# Substitutions in a nanobody against a JAB domain-containing protein

The target is a JAB domain-containing protein from Paenibacillus: MAETSLNNIQMTIKAYEELLAICARLYPHEACGVLAQSEFSESVDLVLPIQNVHDHPENFFSFHPREWTHTFFGMQKNRQQLAGFFHSHPHSEALPSLSDYDGFVPLTGMTYWIVSLQEADSPSVQPYQMRDGQLKSLPLVLA

The starting nanobody, numbered sequentially along its chain, is: DVQLVESGGGLVQPGGSLRLSCAASESIFSGNDMAWYRQGPGEQRELVAVIYVDDGTDYADSVKGRFTISRDNAKNMVYLLMSNLRPEDTAVYYCNRLFRGPWGQGTQVTVSS

The two are predicted to dock like this:
């Protein structure tokens, strides 16, 4: 799948289904966590949820600090490559909010994935990449 | 205004020690978990050590037993004591709140055999 004129990101079908299942299970709270690639994988194939400890979890997310720290160290130890961050929007579209812009992690090359559960029968997953201070949508390819 | 200033880096021989310091503004330091990161040339920024608001600590396996993170709440300072340094520890070191921006300029540590 060569898309020389487009930047895209690949995710395995299993990881995609797992991401949706995690987000649905935590409804109506915002699910959050990280996405990673196993050693030698060209696709995002790992979904690593992190507890949302925000005081208002239906509309906001904040990572549990120790859980995130241990997850990150685990990825470093297992040679898993951090690919991005995810959170869900239980009641809105998969579009970045102002708080999403404020809270994004400073690591270069990260993608930011929003999962909308606004339509329970038709959830959507939209990855973004920060470009010139704005989140720009990125085509998702399931492999 | 400057919000984070890392210092204390330098050139050191393998087996040597350095103490890194981070002066943080009140708004960055107060009430936050603090961390040291490092980034080698062409690499992703790596989490090295964390000190939580309850003074608990966690370390990357690669530095455990050799590095110690600490802080001084009265001075809004975070420290990283690095001992038994290895060439693999060569990087620019940054401090910050755990997984938050903005970033300081960092301080270069070079371990040269």
């Amino acid at each position: 799948m060569a898309e020389t004129s487009l930047n895209n990101i690949q995710m395995t079908i299993k990881a995609y289904e797992e991401l949706l299942a995690i987000c649905a299970r935590l409804y109506p709270h915002e699910a959050c966590g990280v996405l990673a690639q196993s050693e030698f994988s060209e696709s995002v194939d790992l979904v690593l949820p992190i507890q949302n400890v925000h005081d208002h979890p239906e509309n906001f997310f904040s990572f549990h600090p120790r859980e995130w720290t241990h997850t990150f160290f685990g990825m470093q130890k297992n040679r898993q490559q951090l690919a991005g961050f995810f959170h869900s929007h239980p009641h809105s579209e998969a579009l970045p909010s102002l708080s999403d812009y404020d809270g994004f992690v400073p690591l270069t090359g990260m993608t930011y994935w929003i999962v909308s559960l606004q339509e329970a029968d038709s959830p959507s997953v939209q990855p973004y990449q920060m470009r010139d201070g704005q989140l720009k949508s990125l085509p998702l390819v399931l492999a | 205004d400057v919000q984070l200033v890392e210092s204390g880096g330098g050139l050191v021989q393998p087996g040597g020690s350095l103490r890194l310091s981070c002066a943080a503004s009140e708004s960055i330091f107060s009430g936050n978990d603090m961390a040291w990161y490092r980034q080698g040339p062409g690499e992703q920024r790596e989490l090295v050590a964390v000190i939580y608001v309850d003074d608990g600590t966690d370390y990357a396996d690669s530095v455990k037993g050799r590095f110690t993170i600490s802080r001084d709440n009265a001075k809004n300072m975070v420290y990283l004591l690095m001992s038994n340094l290895r060439p693999e520890d060569t990087a620019v070191y940054y401090c910050n709140r755990l997984f938050r921006g903005p970033w300081g300029q960092g301080t270069q540590v070079t371990v040269s055999s």

All structures and effects on binding are computed, not measured.

Mutant 1. Binder Asp58 to Tyr, in CDR2, greatly reduces predicted binding. Asp58 lies against target His70 and hydrogen-bonds to it, whereas the mutant cannot be placed reliably on the target. The aromatic ring may be too bulky for this spot, but there are no dependable new contacts to confirm that. The starting design remains the parent.

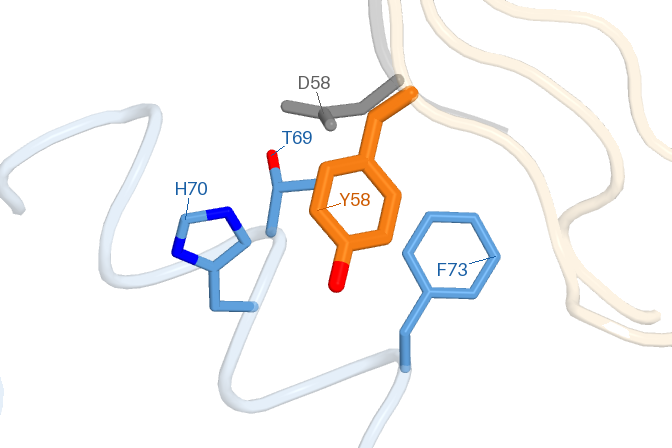
Asp58 to Tyr is shown near target Thr69, His70 and Phe73, with the old side chain gray, the new one orange and target residues blue. Here and below, any dashes link polar atoms that lie close in one sampled model; some don't hold up in repeat predictions, and the text doesn't count them.

Mutant 2. Asp58 to Glu improves predicted binding. Glu58 keeps both interactions with target His70 and also rests against Thr69, so the extra methylene probably adds reach while preserving the acidic group. Elsewhere, binder Glu46, Leu98 and Trp103 gain contacts with target Gln76, Trp68 and Leu107, respectively. This mutant becomes the parent.

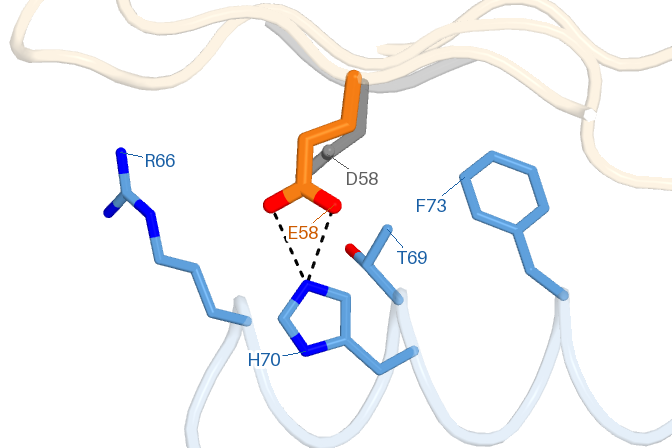
Asp58 to Glu is shown with target Arg66, Thr69, His70 and Phe73.

Mutant 3. With Glu58 to Leu in CDR2, plus Leu98 to Glu and Arg100 to Tyr in CDR3, predicted affinity decreases. Leu58 touches target Arg66, Thr69 and His70, but its side chain cannot hydrogen-bond. Leu98 lies against target Pro65 and Trp68, with a backbone hydrogen bond to the latter; Glu98 trades these for a hydrogen bond to Thr69. Tyr100 loses the arginine's hydrogen bond to the backbone of target Asp102. Any of these losses could contribute, and the parent stays.

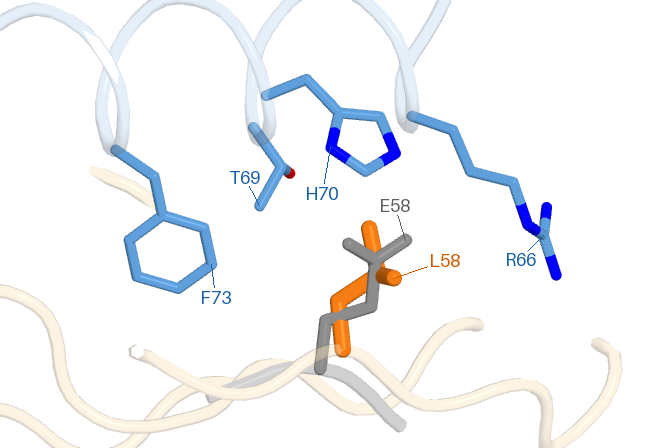
Glu58 to Leu appears beside target Arg66, Thr69, His70 and Phe73.

Mutant 4. Phe99 to Ser, Arg100 to Lys and Gly101 to Lys, all in CDR3, leave predicted binding about unchanged. Ser99 still meets target Trp68, Lys100 loses the bond to target Asp102, and Lys101 only grazes target Tyr101. Binder Val50 gains contact with target Thr69, while binder Asp61 loses its salt bridge to target Lys77. Gains and losses may offset each other. None of the substitutions is kept.

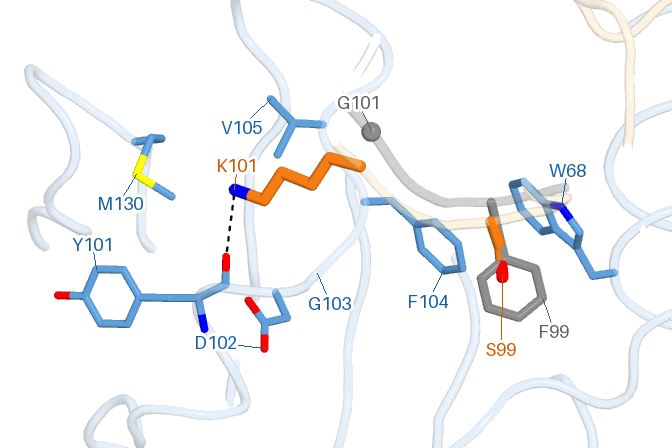
Phe99 to Ser and Gly101 to Lys are shown with target Trp68, Tyr101 through Val105, and Met130.

Mutant 5. Leu98 to Ala reduces predicted binding. Alanine holds no lasting contact, giving up the packing against target Pro65 and Trp68 along with the backbone hydrogen bond to Trp68. The larger nonpolar side chain probably helps seat this part of CDR3 on the target helix. Leu98 stays.

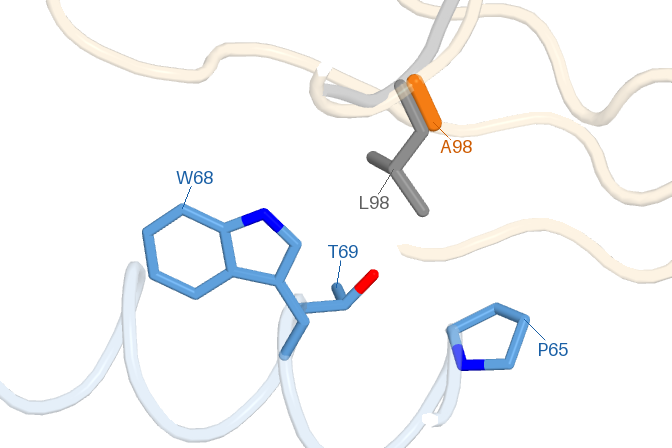
Leu98 to Ala is drawn with target Pro65, Trp68 and Thr69.

Mutant 6. After Tyr59 to Arg, in CDR2, predicted affinity is essentially the same. Either residue only brushes target Phe73, which may explain why exchanging a ring for a positive charge matters so little. The parent is retained.

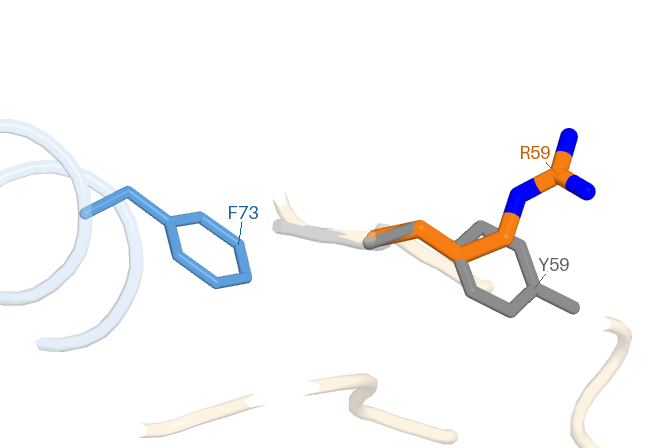
Tyr59 to Arg is shown beside target Phe73.

Mutant 7. Combining Val50 to Pro, Tyr52 to Arg and Glu58 to His in CDR2 sharply decreases predicted affinity. In the parent, Val50 skims target Thr69, Tyr52 lies against Pro65 and Arg66 and hydrogen-bonds to Thr69, and Glu58 bonds to His70. The mutant yields no trustworthy bound structure. Proline might distort the backbone, or arginine might repel target Arg66, but the causes cannot be separated. All three substitutions are discarded.

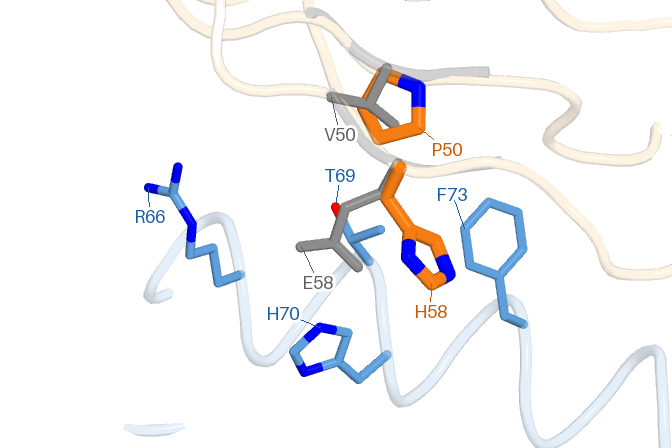
Glu58 to His and Val50 to Pro are overlaid on the parent's pose, near target Arg66, Thr69, His70 and Phe73.

Mutant 8. Gly56 to Ser, in CDR2, increases predicted affinity. Glycine hardly reaches target Arg66, whereas serine hydrogen-bonds to it. That arginine already forms a salt bridge with binder Asp54, but its guanidinium group can donate several hydrogen bonds, so an additional partner plausibly accounts for the gain. Ser56 joins Glu58 in the parent.

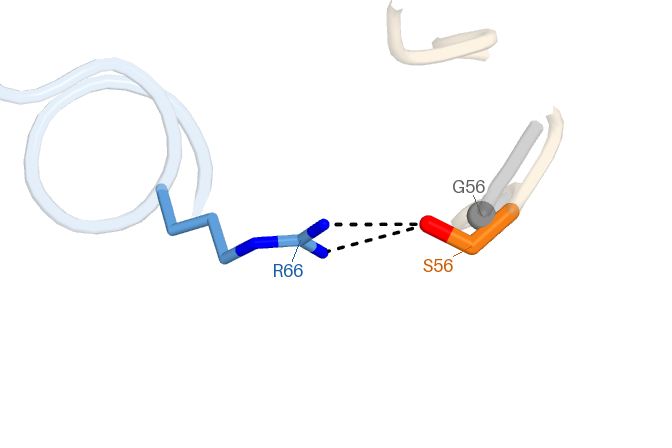
Gly56 to Ser appears next to target Arg66.

Mutant 9. With Tyr52 to Phe and Tyr59 to Met in CDR2, and Gly101 to Val in CDR3, predicted binding is improved. Phe52 stays against target Pro65 and Arg66 and replaces the hydrogen bond to Thr69 with packing. Met59, like tyrosine, only skims target Phe73. Val101 settles against target Pro106, where glycine has no stable contact. Binder Phe99 also gains target Phe72 and Leu82 while leaving Phe63, and binder Asp33 reaches Pro65, although Leu98 stops packing against Trp68. A better nonpolar fit around CDR3 may be responsible, but this mutant isolates no single substitution. All three pass into the parent.

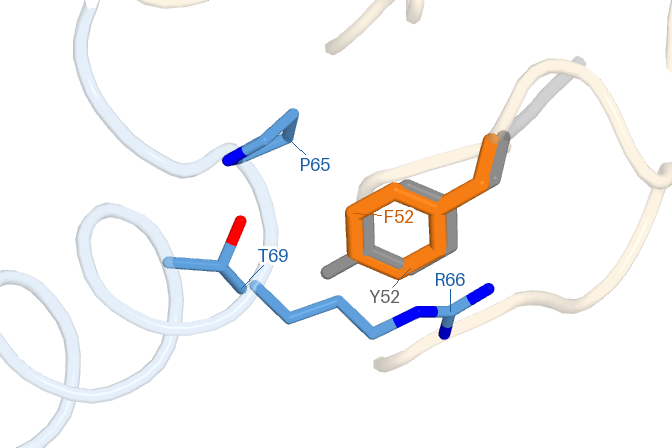
Tyr52 to Phe is shown with target Pro65, Arg66 and Thr69.

Mutant 10. Asp54 to Gln, in CDR2, lowers predicted affinity. The salt bridge to target Arg66 gives way to a glancing contact, and binder Asp33 leaves target Pro65. Glutamine is polar but longer and neutral, which suggests that a well-placed negative charge matters here. The parent keeps Asp54.

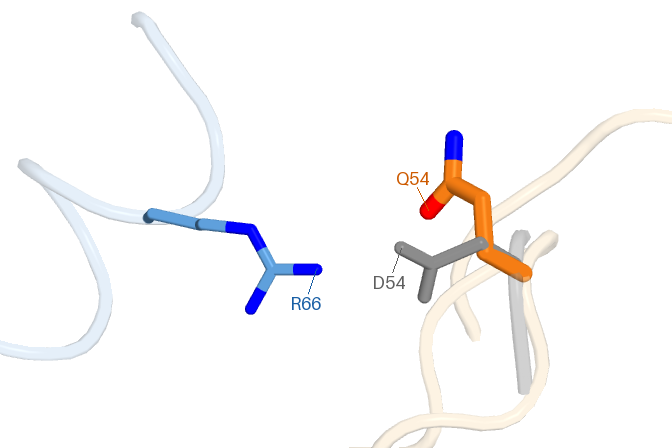
Asp54 to Gln is drawn beside target Arg66.

Mutant 11. Asp33 to Glu, in CDR1, makes no appreciable difference to predicted binding. Both acids rest against target Pro65, so the added length seems to offer little. Binder Leu98 and Arg100 pick up target Trp68 and Gly103, respectively, while Glu58 loses Thr69. The substitution is not adopted.

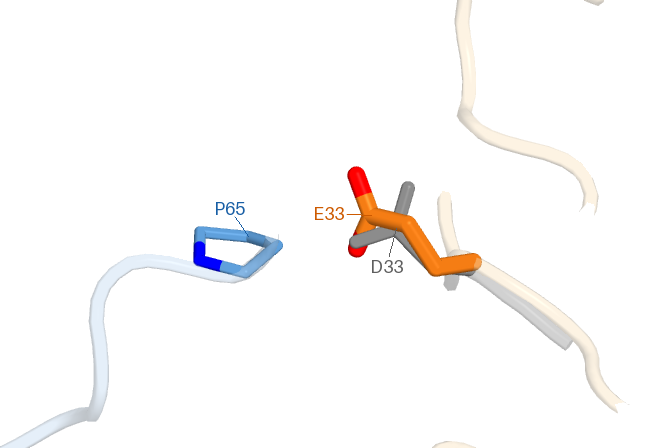
Asp33 to Glu is shown near target Pro65.

Mutant 12. Reverting Met59 to Tyr leaves predicted binding about unchanged. Contact with target Phe73 remains marginal, while binder Val101 gains target Val105 and binder Glu58 loses Thr69. Methionine is therefore unlikely to explain the gain in mutant 9, though it stays in the parent.

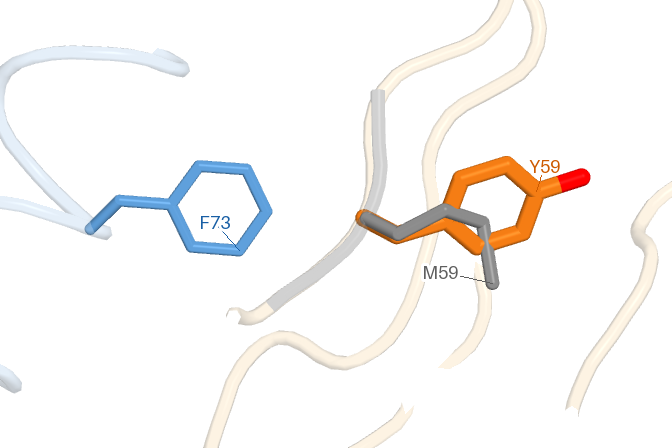
Met59 to Tyr appears with target Phe73.

Mutant 13. With the reversion Phe52 to Tyr, predicted affinity holds roughly steady. Either ring covers target Pro65 and Arg66, and the restored hydrogen bond to Thr69 brings no evident advantage. Together with mutant 12, this points to Val101 as the likeliest source of the gain in mutant 9, although Gly101 to Val is not tested alone. Phe52 is retained.

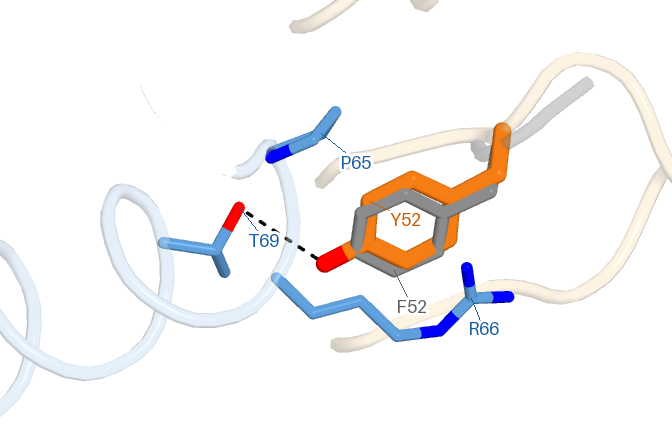
Phe52 to Tyr is drawn with target Pro65, Arg66 and Thr69.

Mutant 14. Glu58 to Ser, Phe99 to Val and Val101 to Asn together reduce predicted binding. Ser58 loses the hydrogen bond to target His70. Phe99 nestles among target Trp68, Phe72, Leu82, Phe85 and Leu107, of which the smaller valine reaches only Trp68 and Phe85. Asn101 gives up target Pro106. New contacts elsewhere, including a salt bridge from binder Asp61 to target Lys77, apparently fail to compensate. Each substitution's share is unknown, and the parent stands.

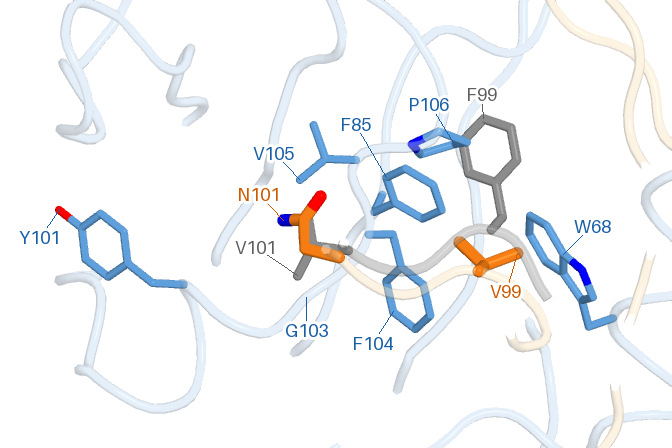
Phe99 to Val and Val101 to Asn are shown with target Trp68, Phe85, Tyr101 and Gly103 through Pro106.

Mutant 15. With Asp54 to Phe, Leu98 to Tyr and Phe99 to Tyr, predicted affinity decreases steeply. Phe54 forfeits the salt bridge to target Arg66. Tyr98 packs and hydrogen-bonds with target Trp68 and Thr69, but Tyr99 retains only Trp68, perhaps because its hydroxyl suits the nonpolar patch poorly. Binder framework residues Tyr37 and Gln44 also stop packing against target Phe72 and Gln81. Mutant 10 suggests that the missing salt bridge explains part of the drop. These substitutions are dropped.

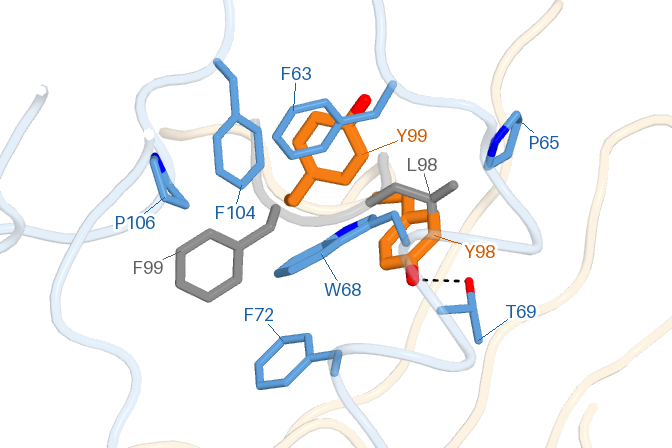
Phe99 to Tyr and Leu98 to Tyr appear among target Phe63, Pro65, Trp68, Thr69, Phe72, Phe104 and Pro106.

The best design overall is mutant 9, whose predicted binding is greatly improved over the start. It carries Tyr52 to Phe, Gly56 to Ser, Asp58 to Glu, Tyr59 to Met and Gly101 to Val.

Its sequence is: DVQLVESGGGLVQPGGSLRLSCAASESIFSGNDMAWYRQGPGEQRELVAVIFVDDSTEMADSVKGRFTISRDNAKNMVYLLMSNLRPEDTAVYYCNRLFRVPWGQGTQVTVSS

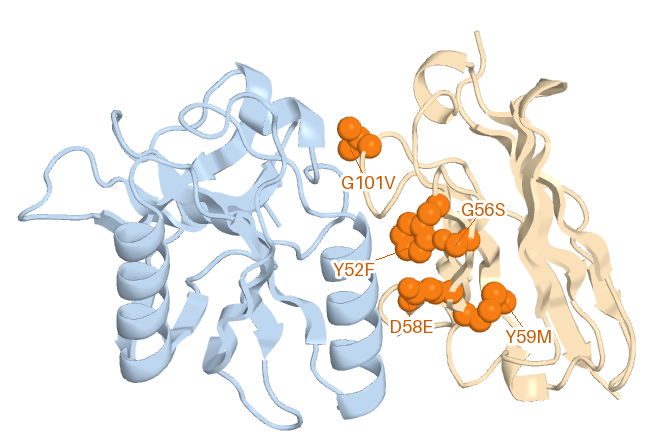
The final complex is shown with the target pale blue, the binder pale orange and the side chains that differ from the start as orange spheres.

Against this target, the predictions favor polar partners in CDR2 for target Arg66 and His70. Arg66 is served by an acid at binder position 54 and a small hydrogen-bonding residue at 56, while Glu at 58 spans target Thr69 and His70 better than Asp. Either Phe or Tyr at 52 supplies a ring to cover target Pro65 and Arg66.

In CDR3, the predictions favor nonpolar side chains: Leu at 98 beside target Pro65 and Trp68, and probably Val at 101 against Pro106. Phe99 fills the hydrophobic patch around target Trp68 and Phe72 in the final model, but its own contribution is uncertain, since an earlier parent tolerates a combination that includes serine there. Binder framework residues, including Tyr37, Leu47 and Trp103, extend the modelled interface but are untested. Positions 33 and 59 tolerate the substitutions tried.

The predictions argue against neutralizing binder Asp54, shrinking Leu98 to Ala or placing Tyr at 58. They also disfavor the combinations containing Pro50 and Arg52, or Tyr at both 98 and 99, without showing which substitution is at fault.